Scientist: The target is the mini-circle protein from the Terrabacteria group, possibly just one domain of it.

Target sequence: MSDFPDGTADELELHLRWLAFLRGAVLRKAAGITDEQSRWRPDGKLLPLIGLVNHLTNVERRWIDGGMLGGPAGKSEDEYTPGPELTIDAACTAYRERAAVTDAAVRELHDLTTPCRWGDNTDLRFVLLHLINETARHAGHADAVRELLDGTTGE

Starting binder: SAGEFSEEDVYKAVENSLNGLIEERESLSEKIEAAEKAGDPKALKEAQDAREAVTNLMRIYRKVLAKR

The two are predicted to dock like this:
């Protein structure tokens, strides 16, 4: 597996390639575990793998649908500790679906300078960098939690 | 795997999201009725703004689906 995506001169597509690469890193660490393992919290304090996946799904929804598109922006109260009815497989499926919707919406917007409704002097470029930053940080969290869980390493 | 989401899978995901928005819009219409009945102008405005936001988002998702 590559440590980074292929480059491109298309700036918008380059952002999407980096985001997709990082989503893959998160999904790989959430793969092949039971629902009980997905809810395990190292030390009782770190976020569980299912919580990281669910959080990233909601971060993309809020910033793209809310911030860029003017849709609903509410943060879920149970985002990091979703109720027991959500399985790790369903969470990962929802994340993949959200990723597809995000990328389609971003391509429809097309213009990286499209203003974001949130914050001062923010635009689509800002939002994509924020999503990349959020996903990279949580991919690192997922790496750590998975290694503590069963010794799995690599990205 | 994360890299094998087909073009048709993308359209299915957008369609599923649109269906969720349709349900949310109906729920917001109920909130508007409740706020009108209660005489709560702040709750009414918030629900009306939210419904307009959902409606605008639905328009964009339909535009994406139109390319299918």
């Amino acid at each position: 597996m590559s440590d980074f995506p292929d480059g491109t001169a298309d700036e918008l597509e380059l952002h999407l390639r980096w985001l997709a690469f990082l989503r893959g890193a998160v999904l790989r660490k959430a793969a092949g575990i039971t629902d009980e393992q997905s809810r395990w919290r190292p030390d009782g304090k770190l976020l569980p793998l299912i919580g990281l996946v669910n959080h990233l799904t909601n971060v993309e929804r809020r910033w793209i649908d809310g911030g860029m598109l003017g849709g609903p922006a509410g943060k879920s109260e149970d985002e990091y500790t979703p109720g027991p009815e959500l399985t790790i497989d369903a969470a990962c499926t929802a994340y993949r679906e959200r990723a597809a919707v995000t990328d389609a919406a971003v391509r429809e917007l097309h213009d990286l300078t499209t203003p974001c409704r949130w914050g001062d002097n923010t635009d689509l470029r800002f939002v994509l960098l924020h999503l990349i930053n959020e996903t990279a940080r949580h991919a690192g969290h997922a790496d750590a939690v998975r290694e503590l869980l069963d010794g799995t390493t690599g990205e | 795997s994360a890299g094998e989401f087909s073009e048709e899978d993308v359209y299915k995901a957008v369609e599923n999201s649109l269906n969720g928005l349709i349900e949310e819009r109906e729920s917001l219409s109920e909130k508007i009725e409740a706020a009108e009945k209660a005489g709560d102008p702040k709750a009414l405005k918030e629900a009306q703004d939210a419904r307009e936001a959902v409606t605008n988002l639905m328009r964009i998702y339909r535009k994406v689906l139109a390319k299918r």

All structures and effects here come from a prediction model rather than measurement, and real binding may differ.

Is the binder swap V10I a gain or a loss for predicted binding?

Colleague: Seemingly neither. V10, in the binder's first helix, rests against the target's A100, while the slightly larger isoleucine only grazes A100 and A104. The starting design remains the current lead.

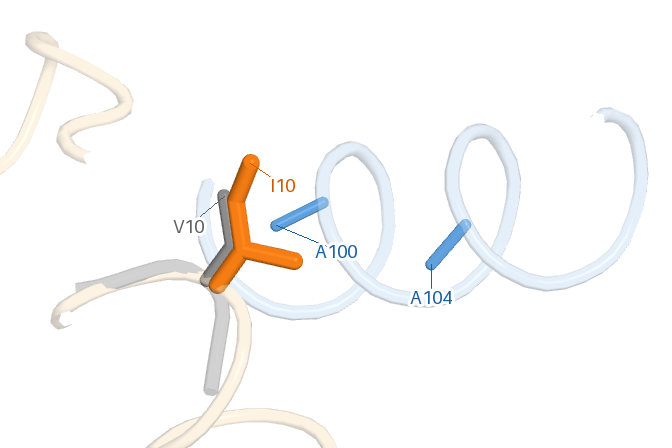
V10I beside target A100 and A104, with the old side chain gray, the new one orange and target residues blue. In every panel, a dashed line is a polar contact in that particular model; the discussion ignores those that don't recur across predictions.

Scientist: Does E24D with K63Y leave binding unchanged?

Colleague: No, predicted binding falls sharply, so both are dropped. E24 in the first helix lies against target P72, and K63 in the second forms a salt bridge with target E108. Tyrosine cannot supply that charge, but the variant cannot be placed reliably, so neither swap can be singled out.

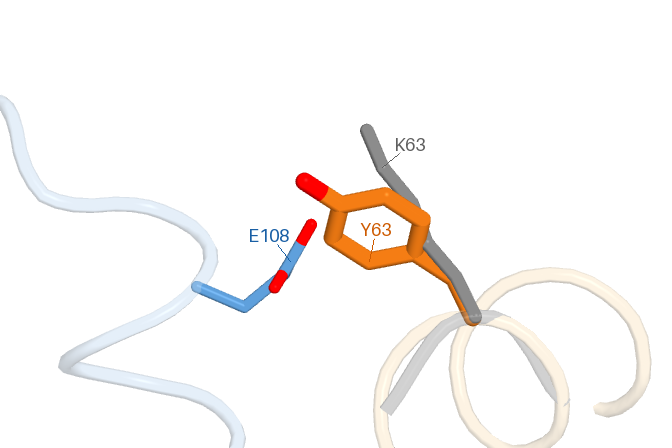
K63Y near target E108, with the variant laid onto the earlier design's pose.

Scientist: How would you rate G3F?

Colleague: Most likely beneficial. Glycine, in the binder's opening loop, makes no lasting contact. Phenylalanine nestles among the target's A20, R23, L27, R96 and A99, probably burying nonpolar surface that includes the arginine stems. Binder F5 also gains target A99, though V10 loses A100. This becomes the current lead.

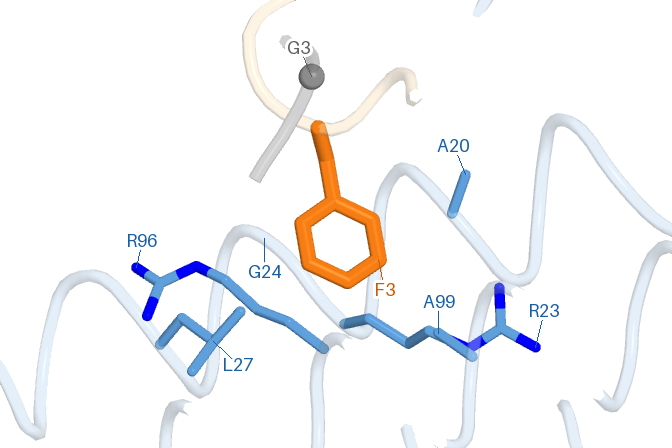
G3F among target A20, R23, G24, L27, R96 and A99.

Scientist: Is F5W an improvement or a regression over the current lead?

Colleague: A predicted regression, so F5 stays. In the same loop, it covers target R96, A99 and A100. Tryptophan trades A99 for E97, and binder F3 loses target A20, which suggests the larger ring disturbs its neighbor's fit.

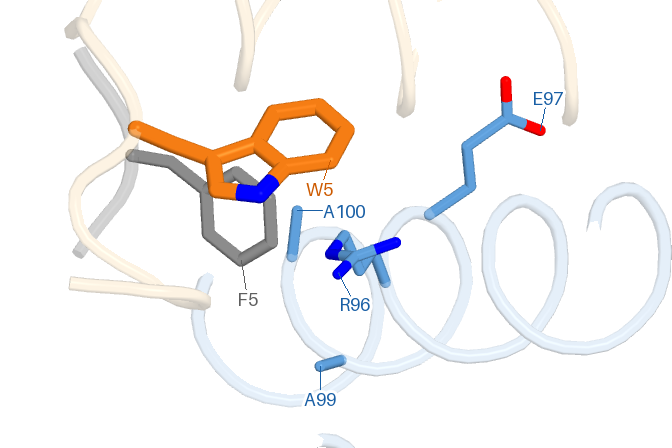
F5W beside target R96, E97, A99 and A100.

Scientist: Does A53Q with K67R hurt binding?

Colleague: No, predicted binding is essentially unchanged. In the second helix, glutamine adds target G70 to alanine's contact with G71, and arginine preserves lysine's salt bridge to target E108. Binder F3 and V64 pick up target G24 and A104 respectively, to no evident benefit. Neither swap is kept.

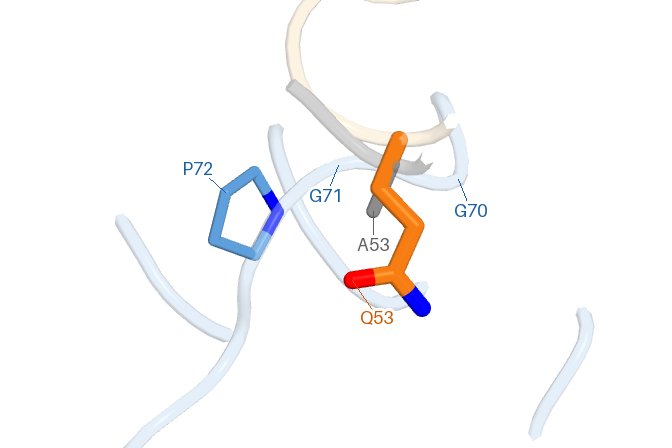
A53Q beside target G70, G71 and P72.

Scientist: In your view, is D9E a gain or a loss?

Colleague: A gain, by the prediction. D9 in the first helix has no steady partner, whereas glutamate forms a salt bridge with target R96, presumably because it is one carbon longer. Binder F3 also gains target G24 and Y95. E9 joins the current lead.

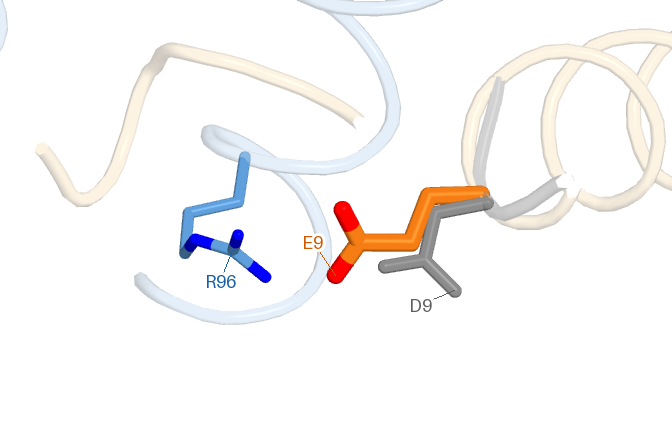
D9E beside target R96.

Scientist: Does S17Y leave binding where it is?

Colleague: No, it is expected to rise. Serine in the first helix only brushes target V101. Tyrosine lies against V101 and D65 and hydrogen-bonds to D65, so a ring with a polar tip seems to suit this mixed surface. Binder Y61 and V64 gain target A105 and A104 respectively, while A13 loses target E97. The swap is kept.

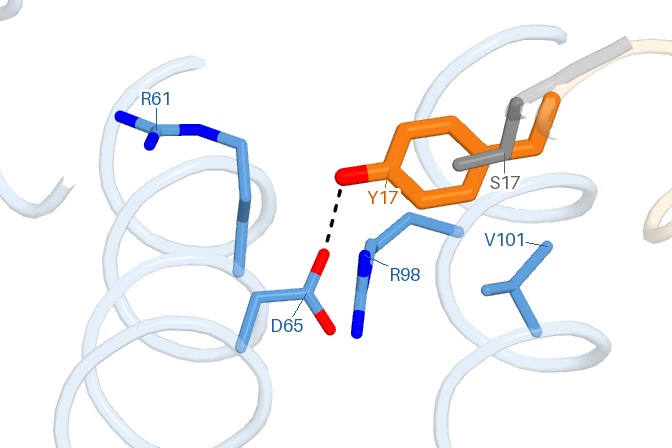
S17Y with target R61, D65, R98 and V101.

Scientist: How does Y61Q rate?

Colleague: Most likely neutral. Binder Y61, in the second helix, hydrogen-bonds to target D65 and also touches L69, V101 and A105. Glutamine retains only a glancing contact with V101, and binder K63 loses its salt bridge to target E108. The contacts don't explain why this costs so little. The current lead keeps Y61.

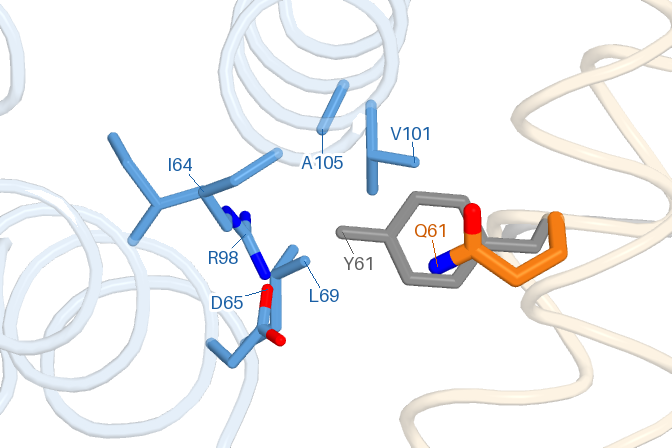
Y61Q among target I64, D65, L69, R98, V101 and A105.

Scientist: Is F5D an improvement or a regression?

Colleague: A modelled regression, and it is discarded. The ring covers target R96, A99 and A100, but aspartate hardly reaches R96 and A100. Binder A2 loses a backbone hydrogen bond to R96, and F3 loses target A20 and Y95. Since tryptophan also fares worse, phenylalanine's particular size and shape may steady the whole loop.

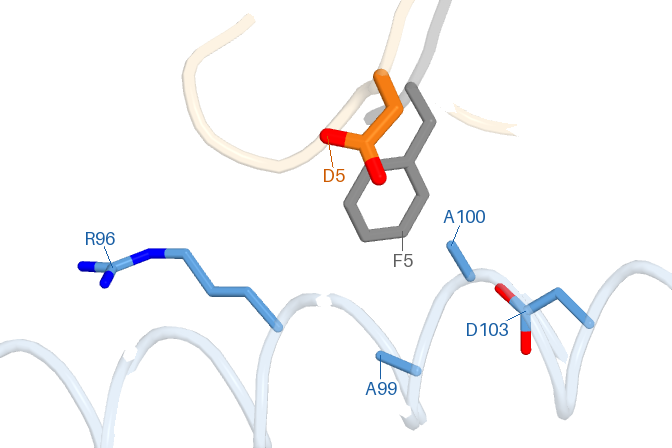
F5D near target R96, A99, A100 and D103.

Scientist: Does A53T hurt binding?

Colleague: No, the prediction scarcely moves. Threonine meets target G71 just as alanine does, and binder I60 gains target L109. This spot facing a target loop appears tolerant. The current lead stands.

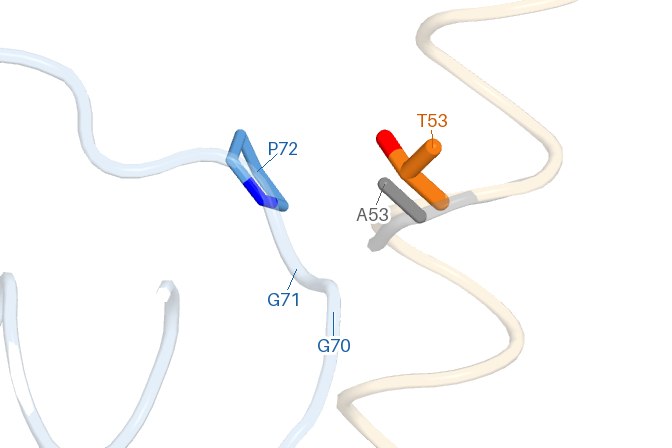
A53T beside target G70, G71 and P72.

Scientist: Is V14L with K67Y a gain or a loss?

Colleague: Seemingly a large loss. In the first helix, position 14 leaves target V101 for E97, and tyrosine at 67 gives up the salt bridge to target E108. The binder shifts, with F3 losing target A20 and R23 and A2 losing its bond to R96. New contacts with target T93, P72 and G70 apparently don't compensate. Either swap could be responsible, and neither is kept.

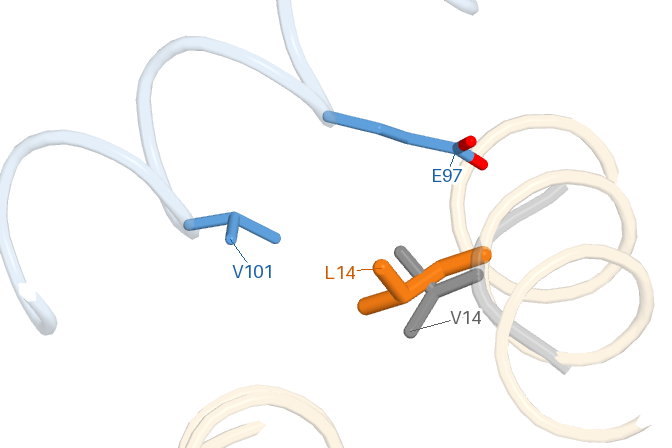
V14L near target E97 and V101, with the old binder laid onto the new pose.

Scientist: Does V14M leave binding unchanged?

Colleague: No, computed binding goes down, so V14 stays. Valine sits against target V101, whereas methionine only skims V101 and A104. Binder A13 and N16 pick up target E97, but K63 and V64 lose close contact with target E108 and A104 respectively. A compact, branched side chain may seat the helices better than a long, flexible one.

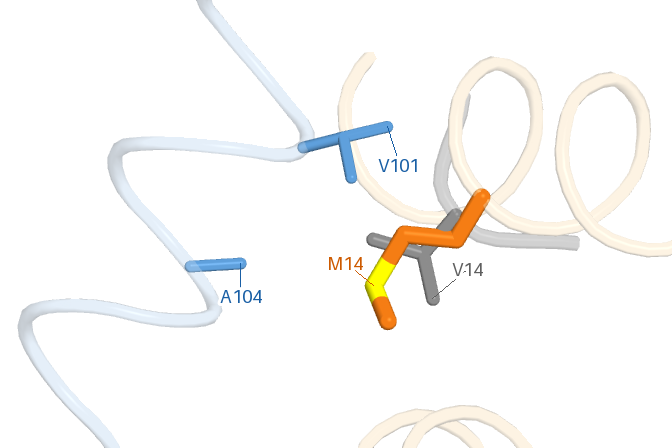
V14M beside target V101 and A104.

Scientist: How would you rate A53G with I60F?

Colleague: Probably beneficial. Glycine gives up alanine's firm contact with target G71 and only skirts that loop. Also in the second helix, I60 touches target L69 and E108, and phenylalanine extends this to A105 and L109. Binder K63 loses its E108 salt bridge, and V64 loses target A104. Wider nonpolar coverage is a plausible cause, but neither swap is tested alone. Both enter the current lead.

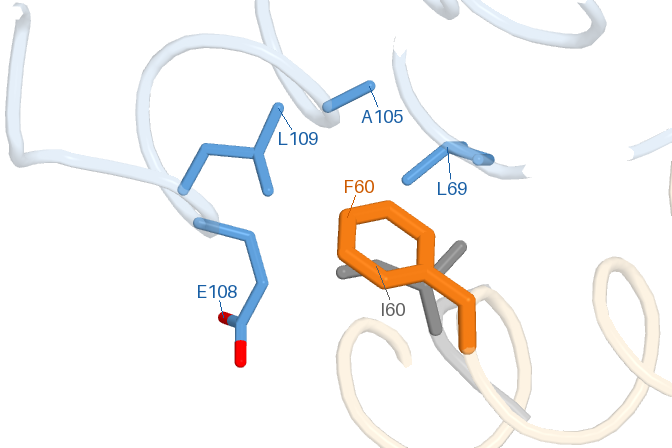
I60F against target L69, A105, E108 and L109.

Scientist: Is E36K an improvement or a regression?

Colleague: Neither; it is predicted to perform on par. Position 36 in the first helix has no lasting target contact with either charge, which likely explains it. E36 stays.

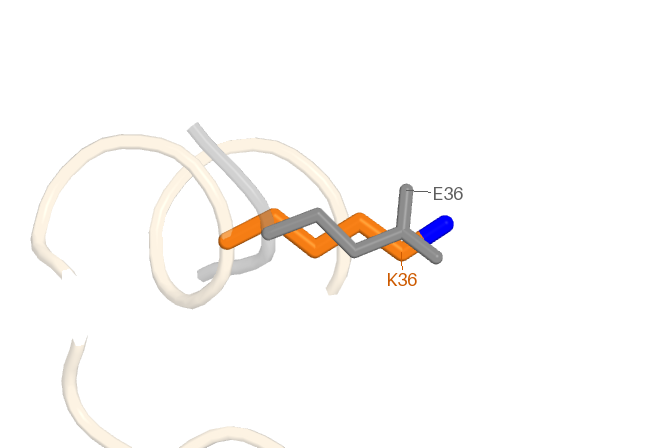
E36K, with no target residue close enough to be drawn.

Scientist: Does V14A with L57R hurt binding?

Colleague: Yes, in the prediction it does. Alanine keeps only a faint contact with target V101. Arginine, in the second helix, retains leucine's contacts with target D65, L69 and G71 and adds a salt bridge to D65, while binder V54 loses target P72. Lost packing may outweigh the new charge pair, though the swaps can't be separated. Both are dropped.

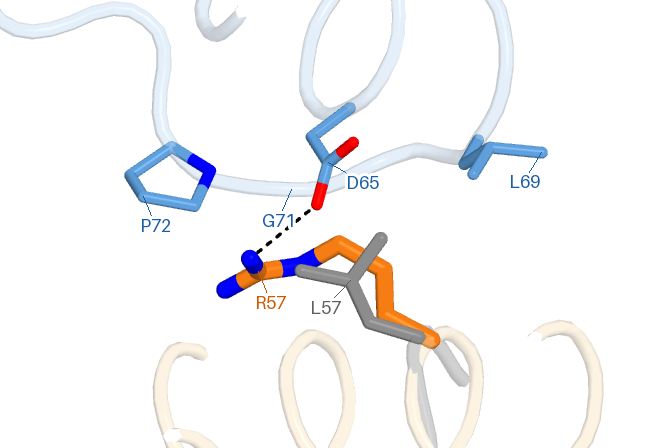
L57R with target D65, L69, G71 and P72.

Scientist: Would you call V10T a gain or a loss?

Colleague: Seemingly a wash. In the current lead, V10 only grazes target A100 and A104, and the similarly shaped but more polar threonine does the same. V10 remains.

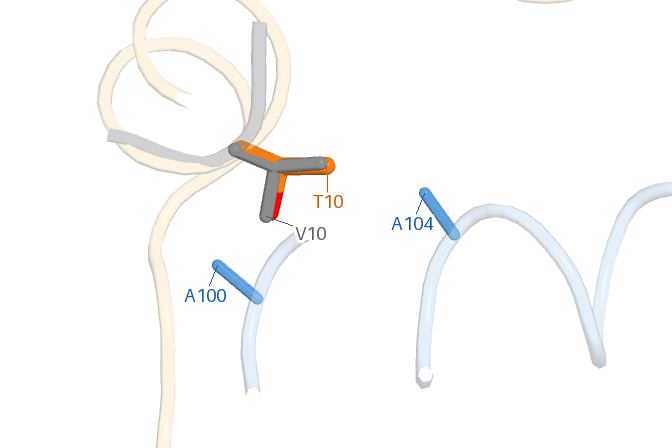
V10T beside target A100 and A104.

Scientist: Does Y61V leave binding unchanged?

Colleague: No, it is expected to fall, so Y61 stays. Valine loses tyrosine's hydrogen bond to target D65 and all steady contact with D65, L69, V101 and A105. Glutamine loses most of this too yet is tolerated, in an earlier lead, so length or polarity may matter more than that particular bond.

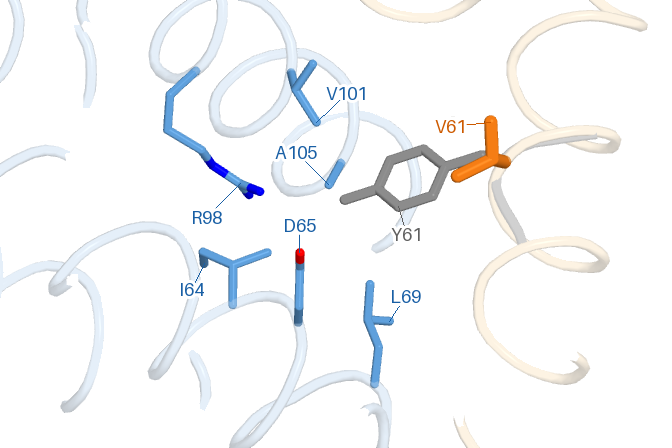
Y61V among target I64, D65, L69, R98, V101 and A105.

Scientist: How does A2E with V14R rate?

Colleague: Most likely very harmful. In the opening loop, position 2 loses its backbone bond to target R96 and merely brushes R28. Arginine at 14 touches target A104 instead of V101. Binder F3 leaves target A20, R23 and Y95, gaining R28 and a backbone bond to R96. That rearrangement may be the cost, but either swap could drive it. Neither is kept.

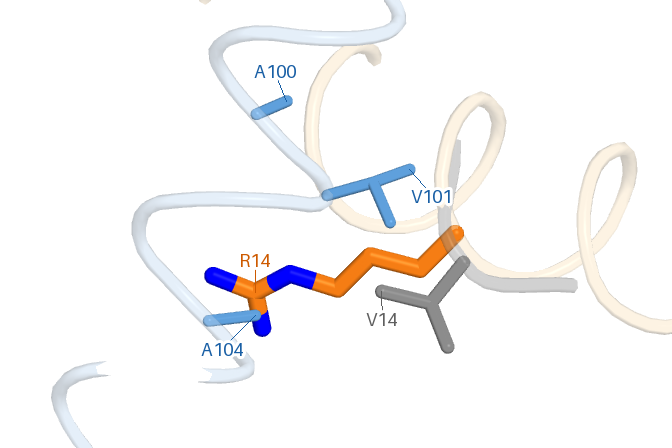
V14R near target A100, V101 and A104.

Scientist: Is V10S an improvement or a regression?

Colleague: Neither, as modelled. Serine loses valine's light contact with target A100 and A104, and binder V14 slips off target V101 without a clear penalty, which the contacts don't explain. Position 10 appears to contribute little. The current lead stands.

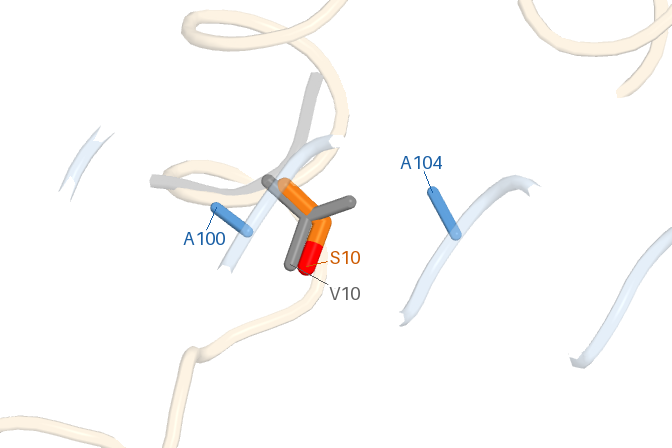
V10S near target A100 and A104.

Scientist: Which design comes out best overall?

Colleague: The one carrying G3F, D9E, S17Y, A53G and I60F. It is predicted to bind far better than the start, with a confidently modelled interface.

Final binder: SAFEFSEEEVYKAVENYLNGLIEERESLSEKIEAAEKAGDPKALKEAQDAREGVTNLMRFYRKVLAKR

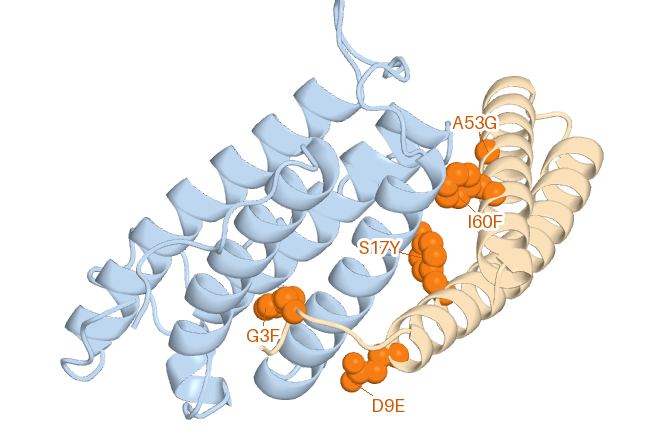
The final complex, with the target pale blue, the binder pale orange and side chains that differ from the start as orange spheres.

Scientist: So what does this target want from a binder?

Colleague: The predictions favor aromatic side chains on its partly nonpolar helical surfaces. In the binder's opening loop, that means F3 among target A20, R23, L27, Y95 and R96, with F5 over R96, A99 and A100, while A2's backbone bonds to R96. Glutamate is favored over aspartate at binder position 9, although its salt bridge to R96 is not evident in the final model.

In the first helix, they favor compact V14 against target V101, and Y17 with its hydroxyl at target D65. In the second, binder L57 and Y61 cover target D65 and L69, with glutamine tolerated at 61. Binder F60, favored together with G53, spans target L69 to L109, and a positive side chain at 67 pairs with target E108. Binder positions 10, 36 and 53 look permissive.

The predictions argue against tryptophan or aspartate at binder position 5, methionine at 14 and valine at 61. Every variant replacing V14 fares worse, as do those putting tyrosine at 63 or 67, though most involve a second swap. Above all, the modelled losses caution against unseating F3, even in exchange for new contacts elsewhere.